Changes to a minibinder against an Actinomycetes alkylhydroperoxidase

Target, alkylhydroperoxidase from Actinomycetes (possibly one domain of it): MQSTPEVTGAVQQLFKVMHSAGLEPLLLELVHLRASQINGCAPCAYAGVQAAKKRGETEDRLHSVAVWRETPFFTEPERAALELTEAATRIQDGRPGVTDEVWAAAAEHFDERQLSALVTHIALTGFFNHVNRAIREQAGKTW

Starting minibinder: SRNELRLYSMLQQQLHFRGYLLDLAEKDKDKALKEAQEKADKMKKNVKKDFANDPEVAKAGNQQVDSFLDIAKELLQ

In silico complex, binder last:
Amino acid sequence: MQSTPEVTGAVQQLFKVMHSAGLEPLLLELVHLRASQINGCAPCAYAGVQAAKKRGETEDRLHSVAVWRETPFFTEPERAALELTEAATRIQDGRPGVTDEVWAAAAEHFDERQLSALVTHIALTGFFNHVNRAIREQAGKTW
Amino acid sequence: SRNELRLYSMLQQQLHFRGYLLDLAEKDKDKALKEAQEKADKMKKNVKKDFANDPEVAKAGNQQVDSFLDIAKELLQ
Repeated sequence: MQSTPEVTGAVQQLFKVMHSAGLEPLLLELVHLRASQINGCAPCAYAGVQAAKKRGETEDRLHSVAVWRETPFFTEPERAALELTEAATRIQDGRPGVTDEVWAAAAEHFDERQLSALVTHIALTGFFNHVNRAIREQAGKTW
Repeated sequence: SRNELRLYSMLQQQLHFRGYLLDLAEKDKDKALKEAQEKADKMKKNVKKDFANDPEVAKAGNQQVDSFLDIAKELLQ
């Protein structure tokens, strides 16, 4: 517990910097949800869906995040961000991760500051995914 | 302990809620401040309930809620 206030402060600074890059808030919620689904974090996915709904996200889009490729509900920038998210998340045991092709496709829609923020957001999501999975935190609680 | 790590679940929800508060404040700053206080009050009730038998975690949880509220007030001013 000695580092909890320090950890909280650090995470909040990352969140602030990440949100200063001009990325759409609902885009960041889509990214958070997709990474959380891949990592199997039930409380993360639950919290993300609730937050997105509160910000006006639709049921069609929420139900389609896991299967986005064959749906018409996402813009080209959103599709590029979802592709980046899947690649950056699926890196266990040295899997290839983000290829030059995936990076280039994202770079067509996001500048370098925004790409840095997207990757940082995926990593921050992973932080919560790993902690909640390690303690087997159950979904459904609203603090 | 696992109780200590549960405080990261609360932090995660605090970060989501902060995004909502910023959206709300674009339209109604006073309402956003009221909702920030209401959320903090609810979180403290949850901390007291969930950690009734773990006073060190309850103390840390309350400090985390105080930090959430202070940051929200600063951002919404």

All structures and binding outcomes here came from prediction, and none was measured.

The first step logged Leu5Arg/Leu11Arg/His16Met/Gly19Ser in the binder's first helix. Predicted affinity for the target worsened greatly. Binder Leu5 had rested on target Val131 and Ile135, and binder Leu11 on target Thr8, Val11 and Phe128. The variant could not be placed reliably. Charges on these largely nonpolar surfaces were a plausible cause, though no change was isolated. The starting sequence remained the working design.

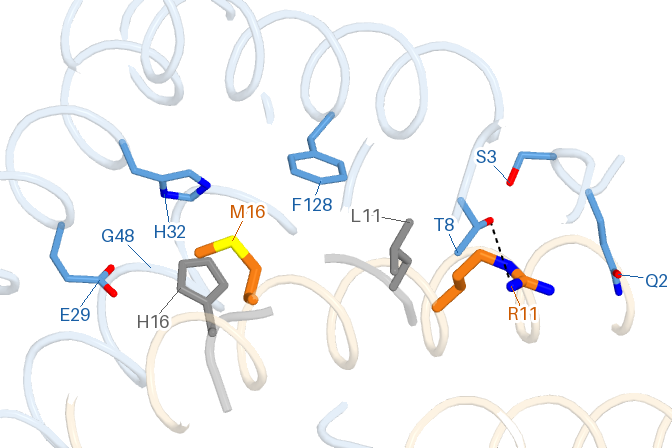
His16Met and Leu11Arg with target Thr8, Glu29, His32 and Phe128, showing old side chains in gray, new ones in orange and target residues in blue. These views use one predicted model apiece and draw its polar contacts as dashes; the description keeps to bonds found in a majority of the models.

Relative to the working design, Met43Ser/Ala58Lys/Gln64Met/Ile71Leu made a better predicted binder. In the second helix, Ser43 traded packing against target Trp143 for a hydrogen bond to its backbone. In the third, Met64 settled on target Thr8, which glutamine had only grazed, Leu71 kept the contact with target Gln12, and position 58 still had no lasting partner. Credit could not be divided, and all four changes entered the working design.

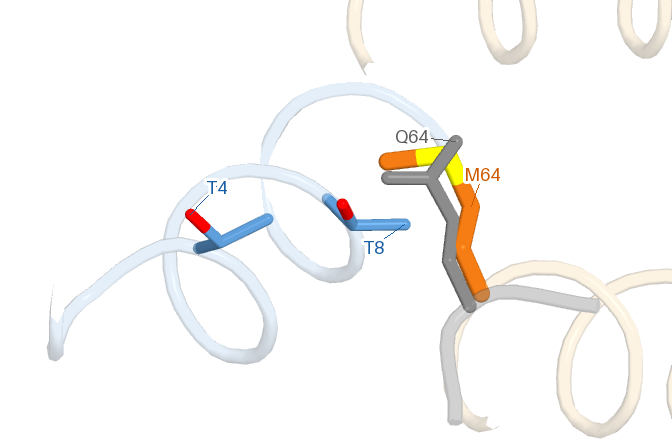
Gln64Met with target Thr4 and Thr8.

Judged against this new working design, Leu5Lys/Arg6Val/Leu11Tyr/Phe17Arg conferred much diminished binding in the prediction. No dependable complex emerged. Binder Arg6 had lain against target Ile135 and Trp143 and formed a salt bridge with target Glu137. Valine could not supply that charge, although losing either leucine may have mattered as much.

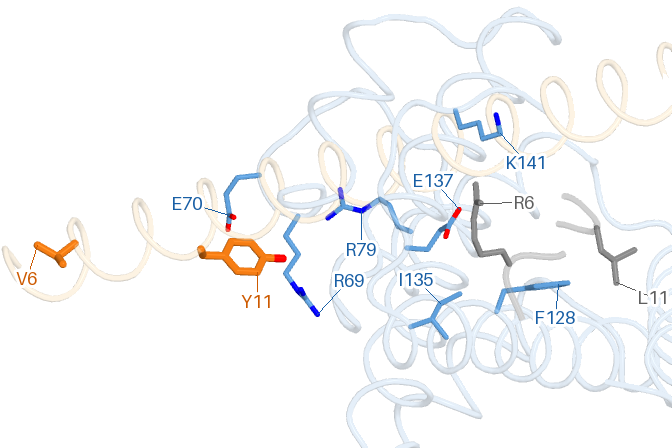
Leu11Tyr and Arg6Val, laid onto the earlier design's pose, with target Phe128, Ile135, Glu137 and Lys141.

Ser9Arg/Met10Phe/Gln12Leu/His16Ser sharply weakened predicted binding to the target. Binder Ser9 had hydrogen-bonded to target Trp143, binder Gln12 to target His32 and Asn132, and binder His16 to target Glu29 and His32. Replacing these polar partners together probably cost too much, but the variant's placement was too uncertain to tell.

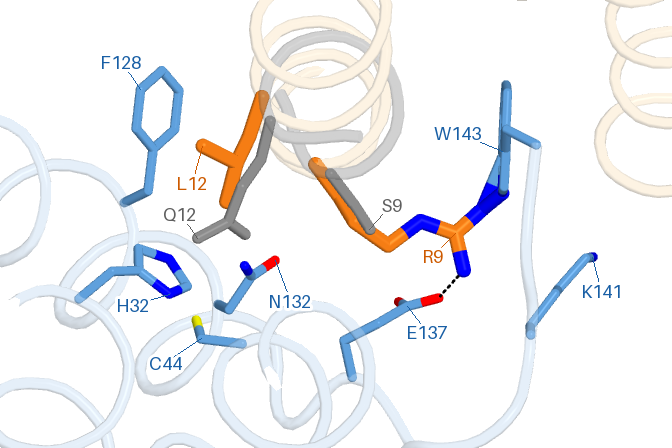
Ser9Arg and Gln12Leu with target His32, Asn132, Glu137 and Trp143.

Leu11Arg alone greatly weakened modelled binding. The arginine found hydrogen bonds to target Gln12 and the target Thr8 backbone, but gave up leucine's packing against target Val11 and Phe128. Binder Tyr8 also lost target Phe128. New polar bonds apparently could not repay the lost hydrophobic contact.

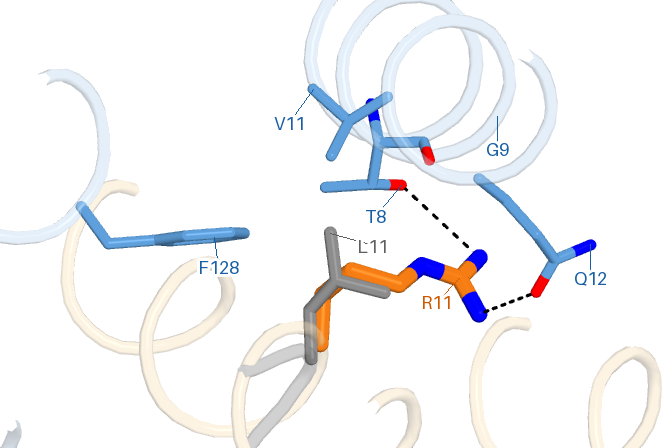
Leu11Arg with target Thr8, Val11, Gln12 and Phe128.

The predicted grip of the Leu7Ile variant loosened greatly. Isoleucine sat against target Thr4, which leucine had only brushed, while binder Ser67 and Leu71 both lost target Gln12. Branching close to the backbone may have shifted the helices, but the contacts did not account for so large a loss.

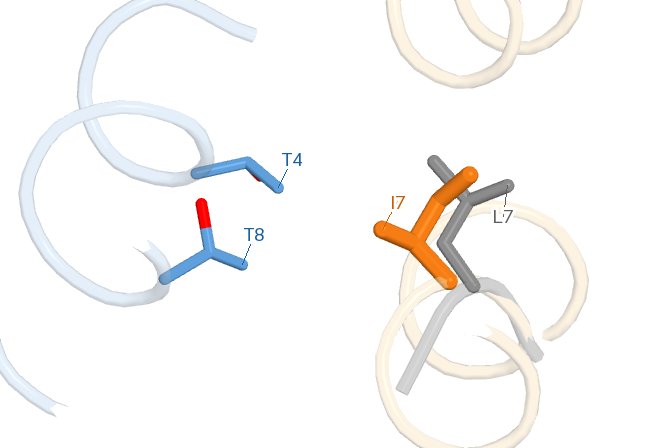
Leu7Ile with target Thr4 and Thr8.

The next step logged Leu7Ile/Met10Phe/Leu11Phe/Lys42Arg. Computed affinity worsened greatly, and no trustworthy binding arrangement was found. Larger rings replaced binder Met10, beside target Trp143, and binder Leu11, beside target Phe128. Since Leu7Ile had been very damaging alone, the result said little about either ring.

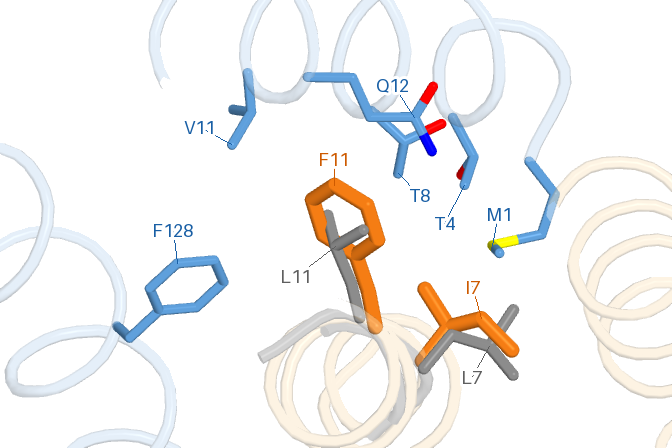
Leu11Phe and Leu7Ile with target Thr4, Thr8, Val11 and Phe128.

Relative to the working design, Arg2Lys made a roughly equivalent predicted binder. Lysine leaned on target Ile135 as arginine had, suggesting that either long, positive side chain could serve at this end of the first helix. The change was not kept.

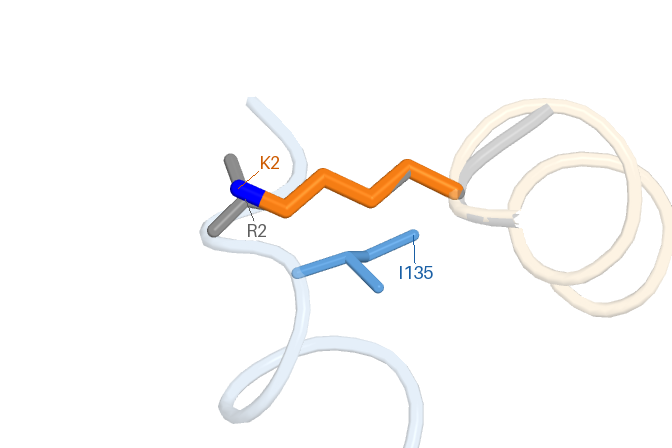
Arg2Lys with target Ile135.

Judged against the working design, Ser9Thr conferred diminished predicted binding. Serine had touched target Glu137 and hydrogen-bonded to target Trp143. Threonine bonded to target Asn132 instead and merely rested against the tryptophan. Its extra methyl group may have turned the hydroxyl away from the better partner.

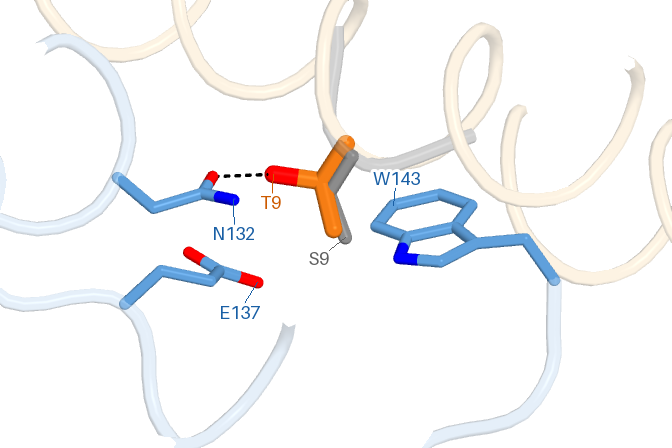
Ser9Thr with target Asn132, Glu137 and Trp143.

Leu11Glu severely weakened computed binding to the target. Glutamate kept contact with target Val11 but lost target Thr8 and Phe128. With both charges now unfavorable here, the likely requirement was a hydrophobic side chain that could be buried without stripping water from a charged group.

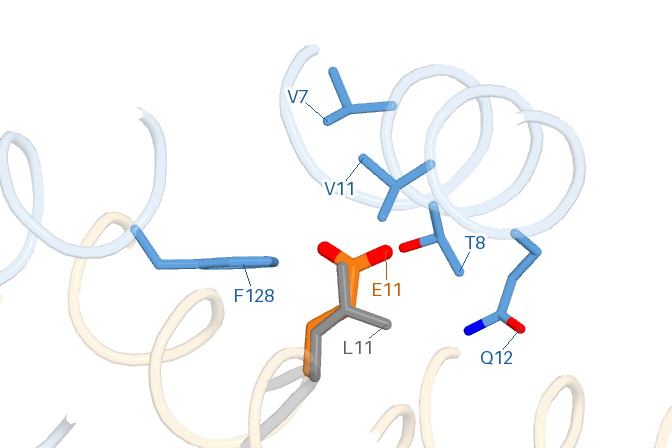
Leu11Glu with target Thr8, Val11 and Phe128.

Glu4Ile/Tyr8Lys/Ser43Ala/Glu56Asn greatly weakened predicted binding. Binder Tyr8 had covered target Val7, Phe128 and Val131, whereas lysine lay along target Phe127 and Val131, bringing a charge to a nonpolar patch. Binder Ala43 lacked the hydroxyl that had bonded to the target Trp143 backbone, and binder Ile4 met target Gln2. The individual costs could not be separated.

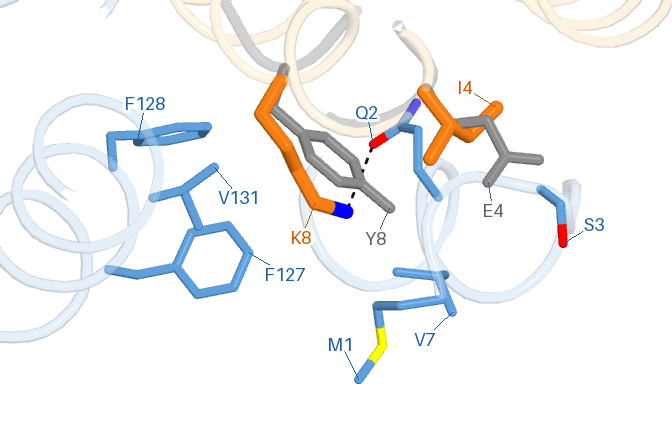
Tyr8Lys and Glu4Ile with target Gln2, Val7, Phe127, Phe128 and Val131.

The modelled grip of the Met10Phe/Leu15Met/His16Pro/Asp23Ala variant loosened. Binder Met15 left target Phe128 but reached target Met18, His32, His121 and Leu124. Binder Pro16 lost histidine's hydrogen bonds, and binder Ala23 lost the salt bridge to target Arg55. These losses, with proline's tendency to distort helices, may have outweighed the new packing.

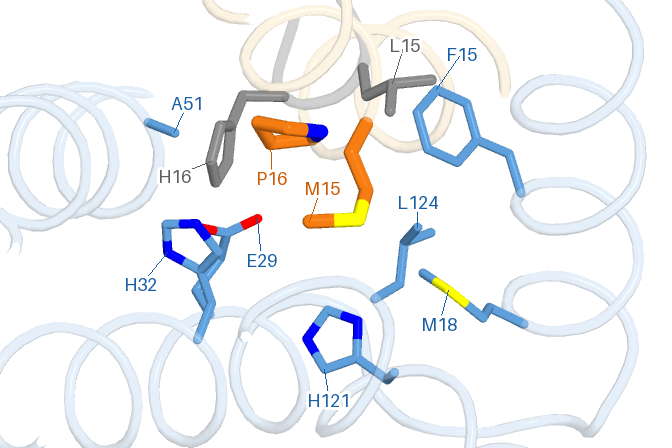
Leu15Met and His16Pro with target Phe15, Met18, Glu29, His32 and Ala51.

The following step logged Glu4Ser/Leu11Phe/Arg18His/Lys39Glu. Predicted affinity worsened. Binder Phe11 retained leucine's partners and added target Val7, so a ring could apparently fit, and binder His18 stayed on target Phe15. Binder Glu39, however, could not donate lysine's hydrogen bond to the target Trp143 backbone, one possible contributor to the decline.

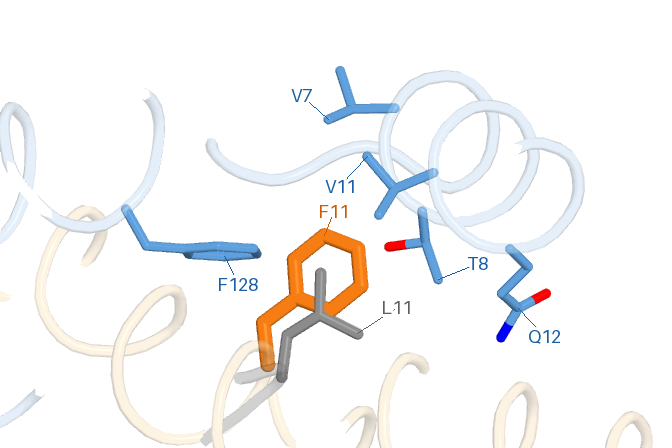
Leu11Phe with target Val7, Thr8, Val11 and Phe128.

Relative to the working design, Tyr8Asp made a far poorer predicted binder. Aspartate still touched target Phe128 and Val131, and exchanged target Val7 for Phe127. The problem was probably chemical: a small carboxylate among hydrophobic side chains was a poor substitute for a broad aromatic ring.

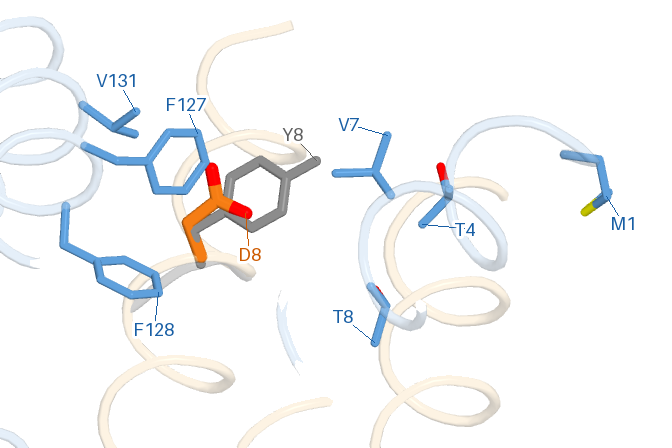
Tyr8Asp with target Val7, Phe127, Phe128 and Val131.

Judged against the working design, Glu4Ser alone conferred diminished binding in the model. Glutamate had only skimmed target Met1 and Gln2, and serine stayed in faint contact with that methionine. Farther away, binder Ser67 lost its hydrogen bond to target Gln12. The local contacts offered little explanation.

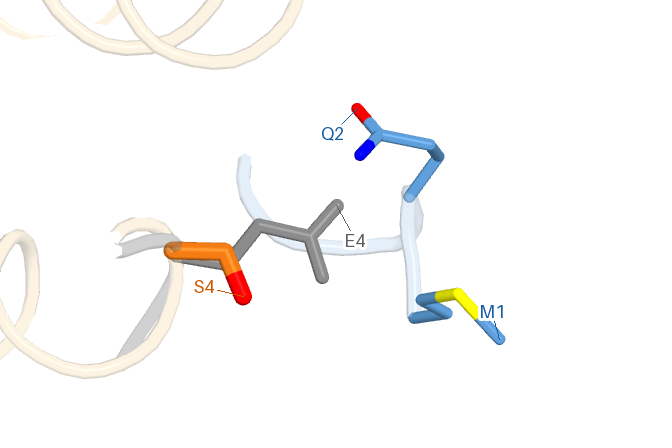
Glu4Ser with target Met1 and Gln2.

Glu4Gly weakened predicted binding to the target. Glycine made only glancing contact with target Thr4, and the rest of the interface held. Serine and glycine both favor helices less than glutamate does, so binder Glu4 may have mattered mainly by steadying the start of its helix.

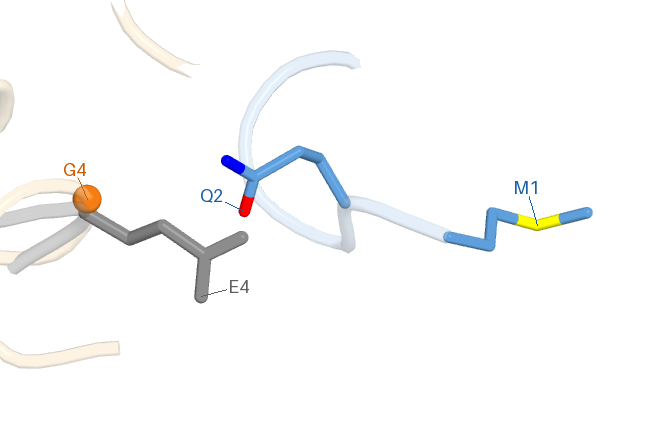
Glu4Gly with target Met1 and Gln2.

Glu4Ile/Gln12Trp/Leu15Phe/Met64Ser drastically weakened computed binding and left the binder without a well-defined position. Binder Gln12 had fitted among target His32, Cys44, Phe128 and Asn132, and binder Leu15 against target Phe15 and Phe128. Two bulkier side chains could have crowded this region, though neither was tested alone.

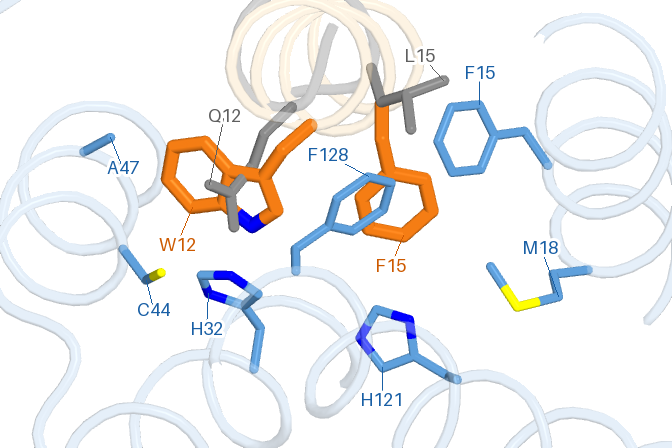
Gln12Trp and Leu15Phe with target Phe15, His32, Cys44 and Phe128.

The predicted grip of the His16Asn variant loosened sharply. Histidine had hydrogen-bonded to target Glu29 and His32 while nestling against target Ala47 and Ala51. Asparagine scarcely reached target Ala47 and made neither bond. Polarity alone seemed insufficient without the ring's reach and shape.

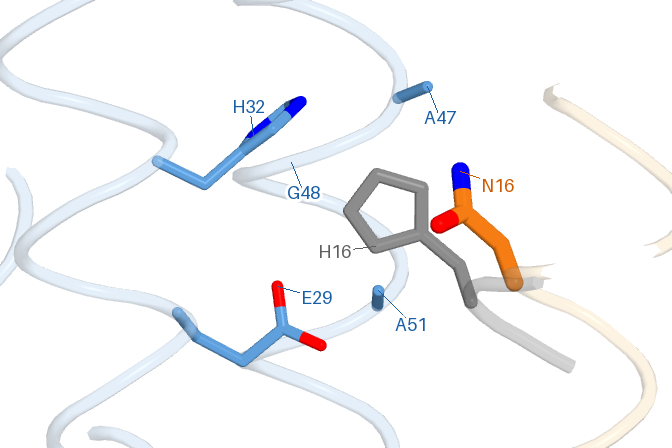
His16Asn with target Glu29, His32, Ala47 and Ala51.

The next step logged Arg18Ile. Predicted affinity for the target improved, and the change was kept. Both side chains lay on target Phe15, but compact, nonpolar isoleucine plausibly suited that ring better. Contacts elsewhere may also have helped: binder Glu74 gained a salt bridge to target Lys16, binder Leu71 met the same lysine, and binder Asp50 reached target Trp143.

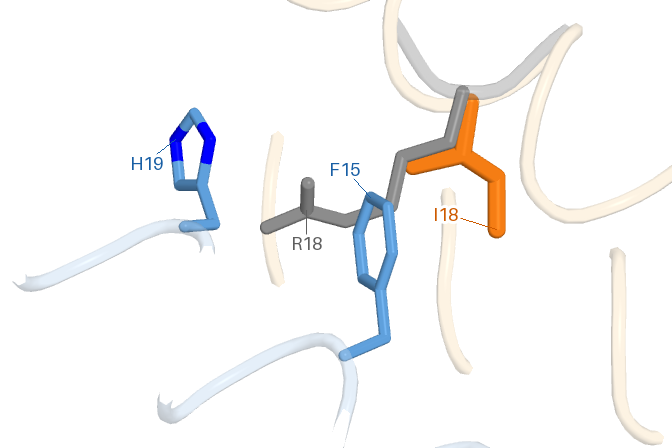
Arg18Ile with target Phe15 and His19.

The best design overall carried Arg18Ile/Met43Ser/Ala58Lys/Gln64Met/Ile71Leu. It was predicted to bind far better than the start, with a confidently modelled interface.

Final sequence: SRNELRLYSMLQQQLHFIGYLLDLAEKDKDKALKEAQEKADKSKKNVKKDFANDPEVKKAGNQMVDSFLDLAKELLQ

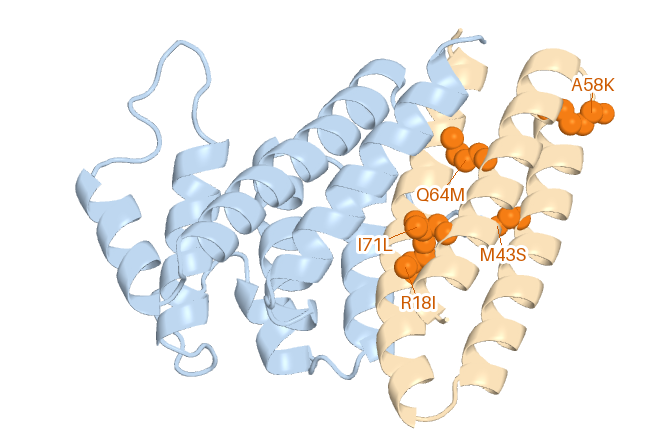
The whole final complex, with the target in pale blue, the binder in pale orange and side chains that differ from the start as orange spheres.

The predictions favored an interface carried by the binder's first helix. Its hydrophobic strip, aromatic Tyr8 with aliphatic Leu5, Leu11, Leu15 and Ile18, covered target Val7, Val11, Phe15, Phe128, Val131 and Ile135. Beside that strip, they favored closely fitted polar groups: a small hydroxyl at binder position 9 for target Trp143, glutamine at 12 for target His32 and Asn132, and histidine at 16 for target Glu29 and His32. Single changes supported the choices at binder positions 8, 9, 11, 16 and 18, while the others rested on contacts and combined changes.

Around this core, the favored design paired binder Arg6, Asp23, Asp50 and Glu74 with the opposite charges of target Glu137, Arg55, Lys141 and Lys16, respectively. Binder Lys39 and Ser43 donated hydrogen bonds to the target Trp143 backbone, and binder position 2 accepted arginine or lysine. The changes to avoid in the binder, by these predictions, were charge at 8 or 11, a shorter side chain at 16, branching near the backbone at 7 or 9, and weak helix formers at 4.